Engineer: The target is a bacterial retroviral-type aspartyl protease: MGTFHVKFTIRNPANPERSLHLEGLVDSGAHFTQVPMTLLEQIGLIPFGTRRVQYADGTVISKPVASAEIQIGDEVTPTVILCGGPSDLILLGAFTLEGLNLGVDPVRKTLVPLIAPQA

The starting minibinder has 90 residues: SEIRLIRKVFRQRLEKIKEDPLGVDEDVLKQLLHHLMIETILGLVAAGLIERGASPEEIYRRHKPEIAQILEEAVEEIGRYRREQEAAAQ

In silico complex, binder last:
Amino acid sequence: MGTFHVKFTIRNPANPERSLHLEGLVDSGAHFTQVPMTLLEQIGLIPFGTRRVQYADGTVISKPVASAEIQIGDEVTPTVILCGGPSDLILLGAFTLEGLNLGVDPVRKTLVPLIAPQA
Amino acid sequence: SEIRLIRKVFRQRLEKIKEDPLGVDEDVLKQLLHHLMIETILGLVAAGLIERGASPEEIYRRHKPEIAQILEEAVEEIGRYRREQEAAAQ
């Protein structure tokens, strides 16, 4: 019901021609986008630190992070990417969707534009 | 303002990078600058100095033209520094 796959492009921000077209799971429980490190390496992304993340069983682990640009349709955002292991899922996280001005319609299983507040 | 504070803290962090030996290639430097900007925004949110409850990505989108200018200025500044160091080495 609340999860579905979405196609997106991930780009090296220093060389946007170095990109991949991926399909990721939209997961309401994930704050950060995650991509297996082997895919990030294909486009020259390099990790610049770690983030602590907590899994549902309470386990806390530090994962390497990189920065990339994510594009869906006409919207592009820089975002933090958790560097996953070879068996980890490709996840589109809430922070990335917010940067793209996108929300989730769980009934239609699609992304929808958000109306952004103005200060 | 939010963008003025983002610029100030980003510039402080940029000065620390300039003081280190700059042996990284340009693609790595550009990736580092993008990461540094996101980390700057995250740190300001965590400190309560800019809007809480917003993701760094959302704040970035809100100020995208200004942030692009700040990043362009940073790339130009590091580029000038590198040219000066290369000229001095010859």

Where does it sit?

Analyst: Its second helix lies along target P13, A14, I46, F48 and R51, and its third meets target P78, F95, E98 and N101. All structures and outcomes here are computed, with no experiment behind them.

Engineer: Each step mutates the current lead, our best binder so far. Does E39->K + Y60->F reduce binding?

Analyst: Yes, predicted binding falls. Binder E39 forms a salt bridge with target R51, and Y60 rests on target P78. The variant cannot be placed reliably. Lysine may repel R51, but the two mutations are not separated.

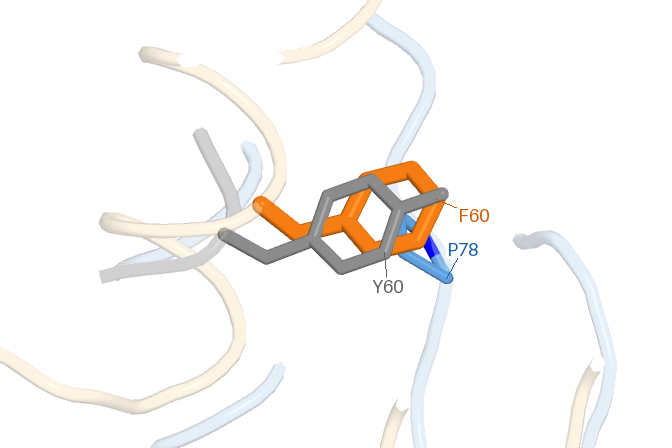
Y60->F is shown by target P78, with the old side chain gray, the new one orange and target residues blue. Only one of the repeated predictions is pictured each time, with dashes for its possible hydrogen bonds; the text counts only contacts that most of the models share.

Engineer: Evaluate the effect of R61->M on affinity.

Analyst: Predicted affinity increases, making this the current lead. Arginine lies against target N101, whereas methionine settles on target T77 and P78. Its flexible, nonpolar chain plausibly suits the proline ring.

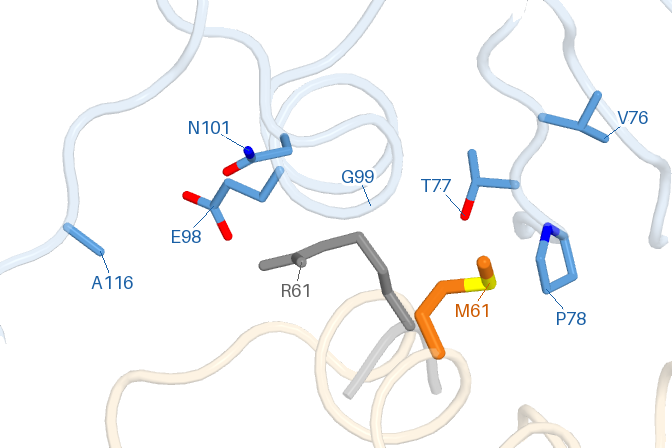
R61->M is shown with target T77, P78 and N101.

Engineer: True or false: H34->F + K64->R makes a weaker binder.

Analyst: False, it is predicted to be stronger, and both are kept. F34 retains histidine's contacts with target P13, S67 and P78 and adds A68 and E69, although neighbouring binder residues lose some packing. Position 64 has no stable contact before or after, so the wider nonpolar contact is the likelier, though unproven, cause.

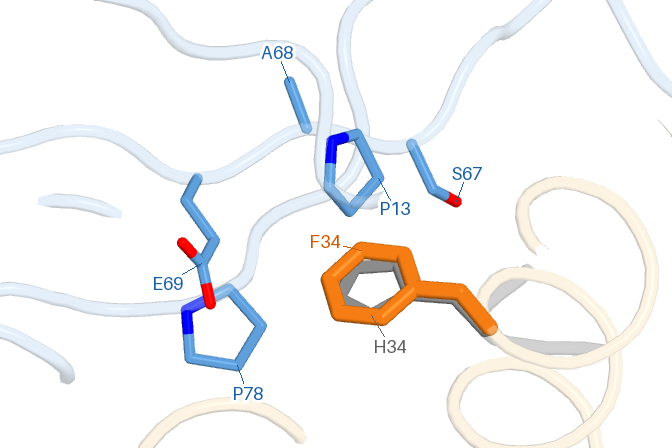
H34->F is shown with target P13, S67, A68, E69 and P78.

Engineer: Rate V28->A + M61->R.

Analyst: Most likely harmful, by the prediction, so the current lead stands. Alanine only grazes target I46, where valine packs. R61 gives up target T77 and P78 for N101 and a hydrogen bond to the G99 backbone, which may not repay the lost packing here.

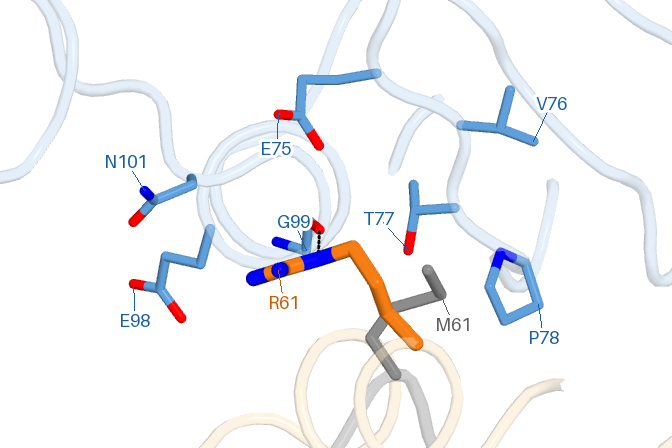
M61->R is shown with target T77, P78, G99 and N101.

Engineer: Would L42->F + S55->A hurt the binder's grip?

Analyst: No, it is expected to improve it, and both carry forward. Leucine hardly reaches target R51, while phenylalanine packs against both R51 and target F32. In the binder's loop, A55 adds target F95 to its contact with E98. Either gain could be responsible.

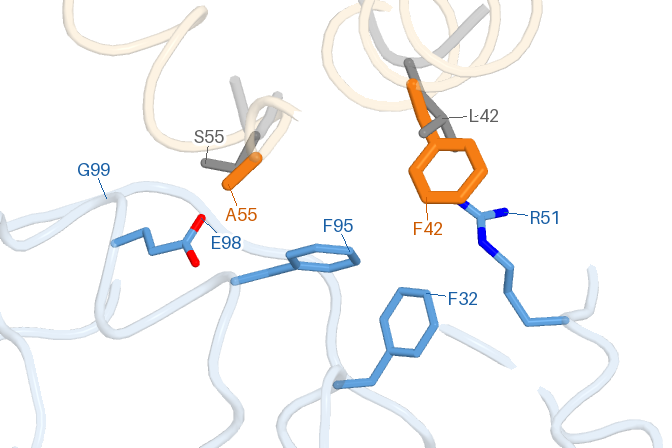
S55->A and L42->F are shown with target F32, R51, F95 and E98.

Engineer: Does K30->Y reduce binding?

Analyst: Yes, modelled binding drops, so it is set aside. Lysine touches target A14, and tyrosine covers both P13 and A14. That extra contact does not explain the loss.

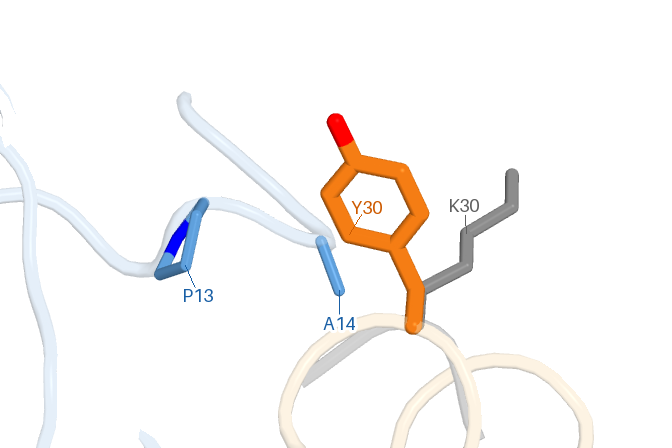
K30->Y is shown with target P13 and A14.

Engineer: Evaluate A55->S + M61->R.

Analyst: Computed affinity decreases, and neither is kept. Serine holds on to target F95 and E98 and adds hydrogen bonds to E98. R61 again trades target T77 and P78 for G99 and N101, while binder R64 bonds to the target's V76 backbone. Polar groups must shed water to pair, so these bonds may bring little net gain.

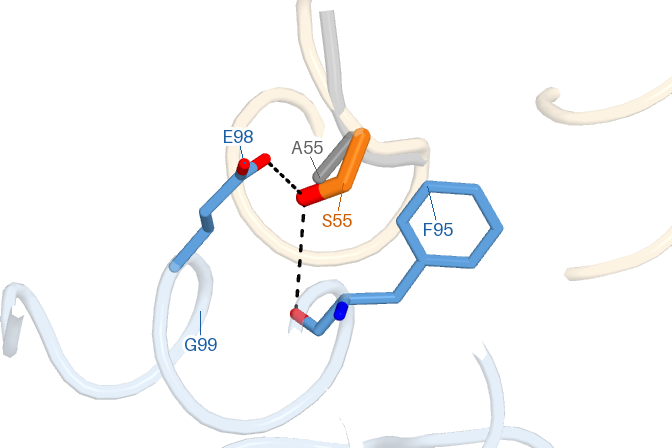
A55->S is shown with target F95, E98 and G99.

Engineer: True or false: V28->A + K30->Y + M61->R makes a weaker binder.

Analyst: False, it is predicted to be stronger and becomes the current lead. A28 only brushes target I46, and Y30 covers target P13 and A14. R61 leaves target T77 and P78, this time forming a salt bridge with E75 and hydrogen bonds to the V76 and G99 backbones. Binder E57, E58 and Y60 gain contacts with target G99, N101 and E69 respectively, while binder Q31 and L32 leave target F48.

Each mutation has appeared in a losing step. Together they seem to shift the pose in favor of the third helix, and none can be credited alone.

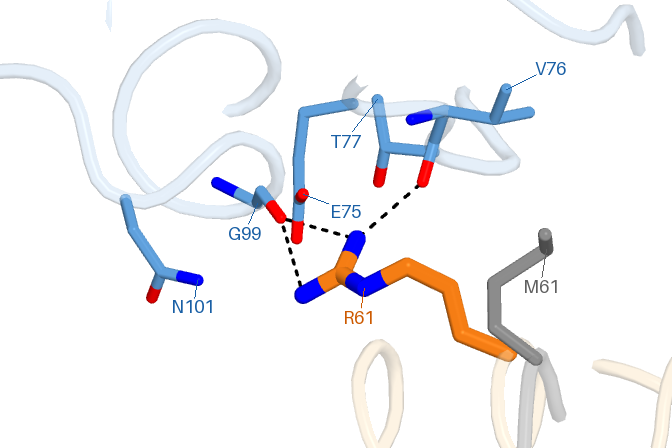
M61->R is shown with target E75, V76 and G99, the old binder laid onto the new pose.

Engineer: Rate G43->E + E51->D.

Analyst: Most likely neutral for predicted binding, so the current lead stays. Neither position has a lasting target contact before or after. Binder E58 loses its hydrogen bond to target N101, apparently at little cost.

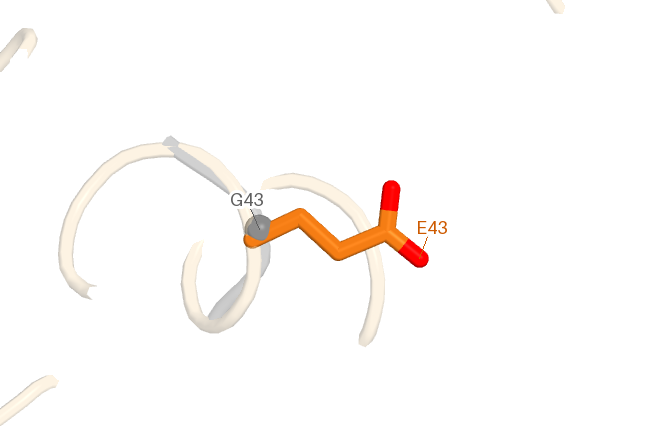
G43->E is shown, with no target residue near enough to draw.

Engineer: Would Y30->L + Q31->I + Y60->K hurt the grip?

Analyst: Yes, predicted binding weakens sharply, with no trustworthy pose. In the current lead, Q31 hydrogen-bonds to the target backbone at G44 and I46, which isoleucine's side chain cannot do. The variant also removes Y30's ring from target P13 and A14, and the tyrosine that joins target E69 and P78. Any of these could matter.

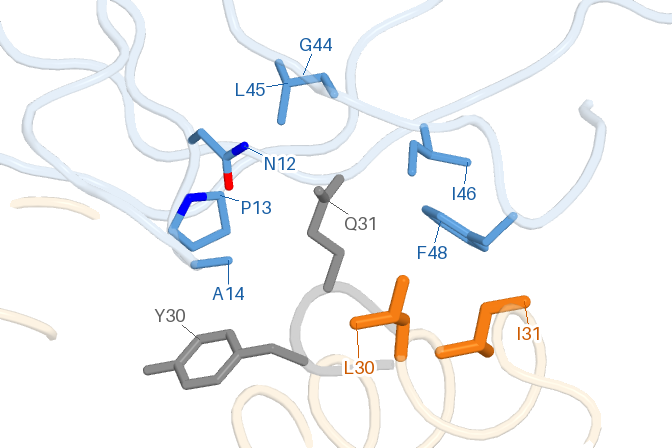
Q31->I and Y30->L are shown with target P13, A14, G44 and I46, the variant laid onto the earlier pose.

Engineer: Does I38->V + E58->M + R64->Q reduce binding?

Analyst: Yes, by a large predicted margin. The shorter V38 loses target P78, M58 swaps the bond to target N101 for packing against E98, and Q64 loses a salt bridge with target E69. Binder Y60 also lets go of E69, while binder Q31 and L32 return to target F48, suggesting that the pose slips back.

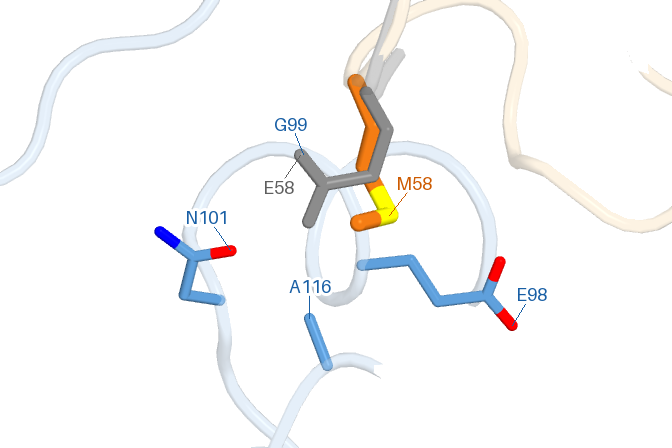
E58->M is shown with target E98, G99 and N101, the old binder laid onto the new pose.

Engineer: Evaluate Q69->E on the binder.

Analyst: There is no discernible effect on predicted affinity, and it is not adopted. Neither side chain at this third-helix position engages the target.

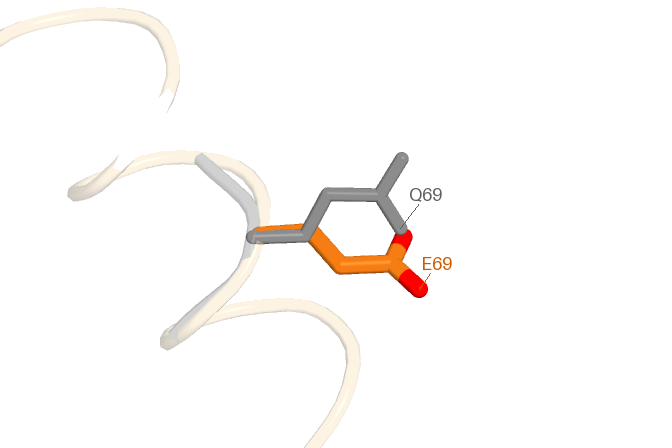
Q69->E is shown, with no target residue within drawing range.

Engineer: True or false: P56->D makes a weaker binder.

Analyst: True, it is predicted to be much weaker. Neither residue makes a stable target contact, so contacts offer no explanation. Proline may shape the start of the third helix, positioning binder E57 and E58.

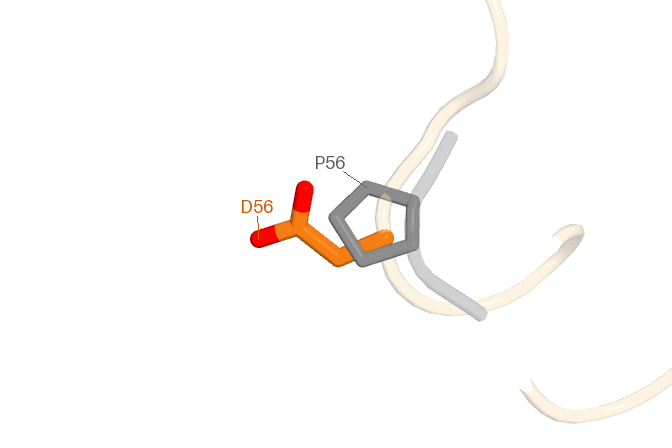
P56->D is shown, with no target residue close enough to include.

Engineer: Rate H35->I + E57->I.

Analyst: Very harmful, by the prediction, and the variant finds no dependable placement. H35 normally lies against target F48 and hydrogen-bonds to S67, while E57 rests on target P78 and G99. Branched, nonpolar isoleucine cannot replace that bond and may fit either site poorly.

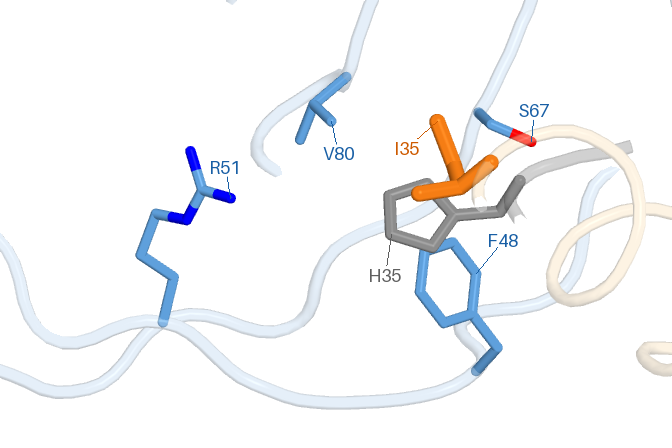
H35->I is shown with target F48, R51, S67 and V80.

Engineer: Would E58->K hurt the grip?

Analyst: Yes, it is expected to weaken it greatly. Glutamate sits near the like-charged target E75, so a reversal looks attractive. Yet lysine loses the bond to target N101 and scarcely reaches G99, while binder Q31 and L32 regain target F48. Since losing that bond is tolerated in an earlier step, a shifted pose is the likelier cause.

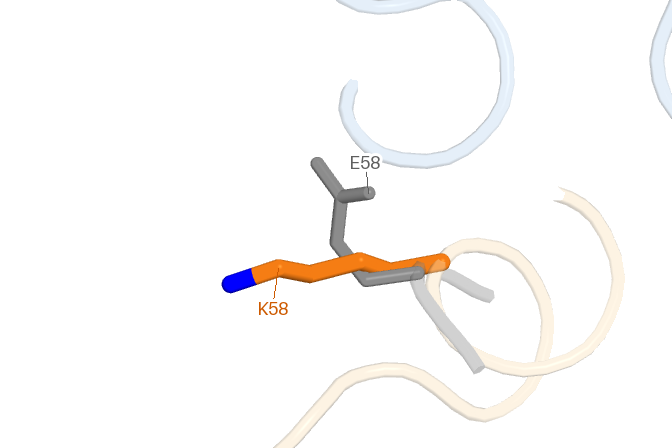
E58->K is shown with the old binder laid onto the new pose and no target residue near enough to draw.

Engineer: Does Y30->R reduce binding?

Analyst: Yes, modelled binding falls steeply. Arginine keeps target A14 but loses P13. The binder regains contacts with target F48, while its E57, E58 and Y60 lose theirs with target G99, N101 and E69. An aromatic ring against proline may help hold the current lead's pose.

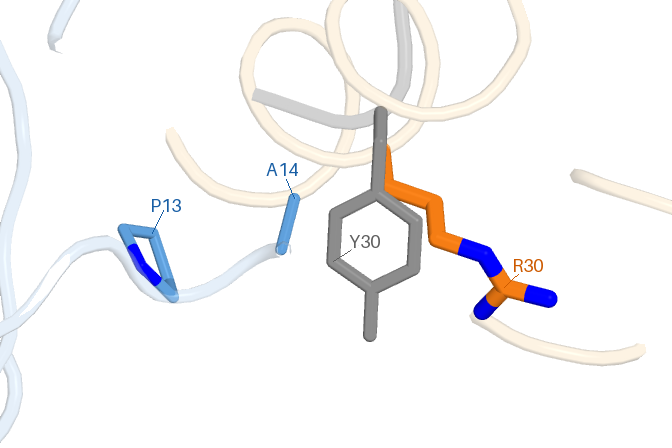
Y30->R is shown with target P13 and A14.

Engineer: Evaluate D27->I + E58->H.

Analyst: Predicted affinity decreases greatly, and the pose becomes uncertain. Isoleucine cannot reproduce D27's salt bridge with target R18, and histidine replaces the glutamate that bonds to target N101. Their shares of the loss are unknown.

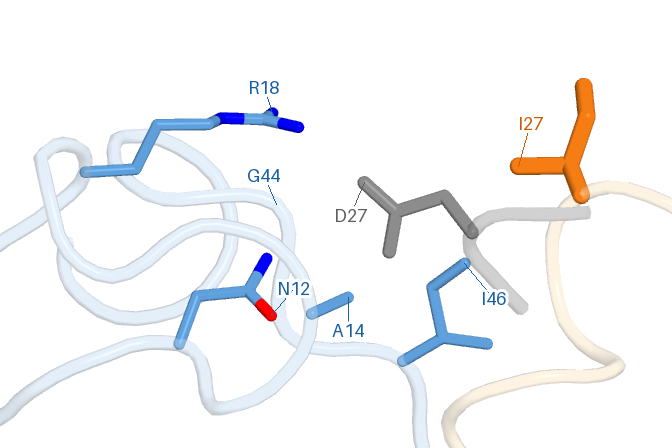
D27->I is shown with target N12, R18 and G44, the variant laid onto the earlier pose.

Engineer: True or false: D27->N makes a weaker binder.

Analyst: False; predicted binding barely shifts, and the current lead stays. Asparagine exchanges the salt bridge with target R18 for hydrogen bonds to target N12 and the G44 backbone, which probably compensate.

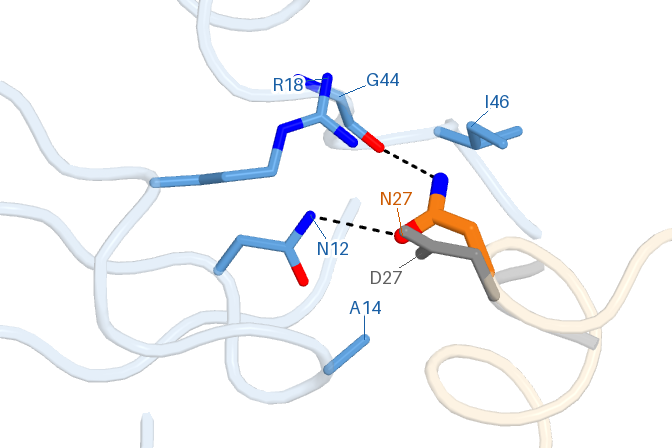
D27->N is shown with target N12, R18 and G44.

Engineer: Which design is best overall?

Analyst: The one carrying V28->A + K30->Y + H34->F + L42->F + S55->A + K64->R, with R61 restored. Its interface is confidently modelled, and it is predicted to bind far better than the start.

Its sequence is: SEIRLIRKVFRQRLEKIKEDPLGVDEDALYQLLFHLMIETIFGLVAAGLIERGAAPEEIYRRHRPEIAQILEEAVEEIGRYRREQEAAAQ

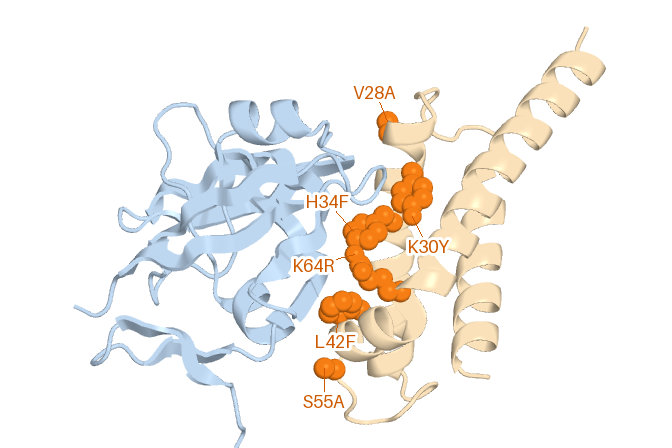
The final complex has the target pale blue, the binder pale orange and side chains that differ from the start as orange spheres.

Engineer: What does this target want from a binder?

Analyst: The predictions favor covering target P13 and P78 with aromatic and nonpolar side chains: binder Y30, F34, I38 and Y60. Around these they favor polar partners. On the second helix, that means aspartate or asparagine at 27, Q31 for the target's G44 and I46 backbone, and H35 for target S67. On the third, it means R61 for target E75 and nearby backbone, with Y60 and R64 for target E69.

They also favor keeping binder P56 and E58, and disfavor arginine at 30 and the combinations that put isoleucine in place of polar contacts. Context matters throughout: introducing Y30 or restoring R61 is favored only when they arrive together with A28, so these positions are best judged as a group.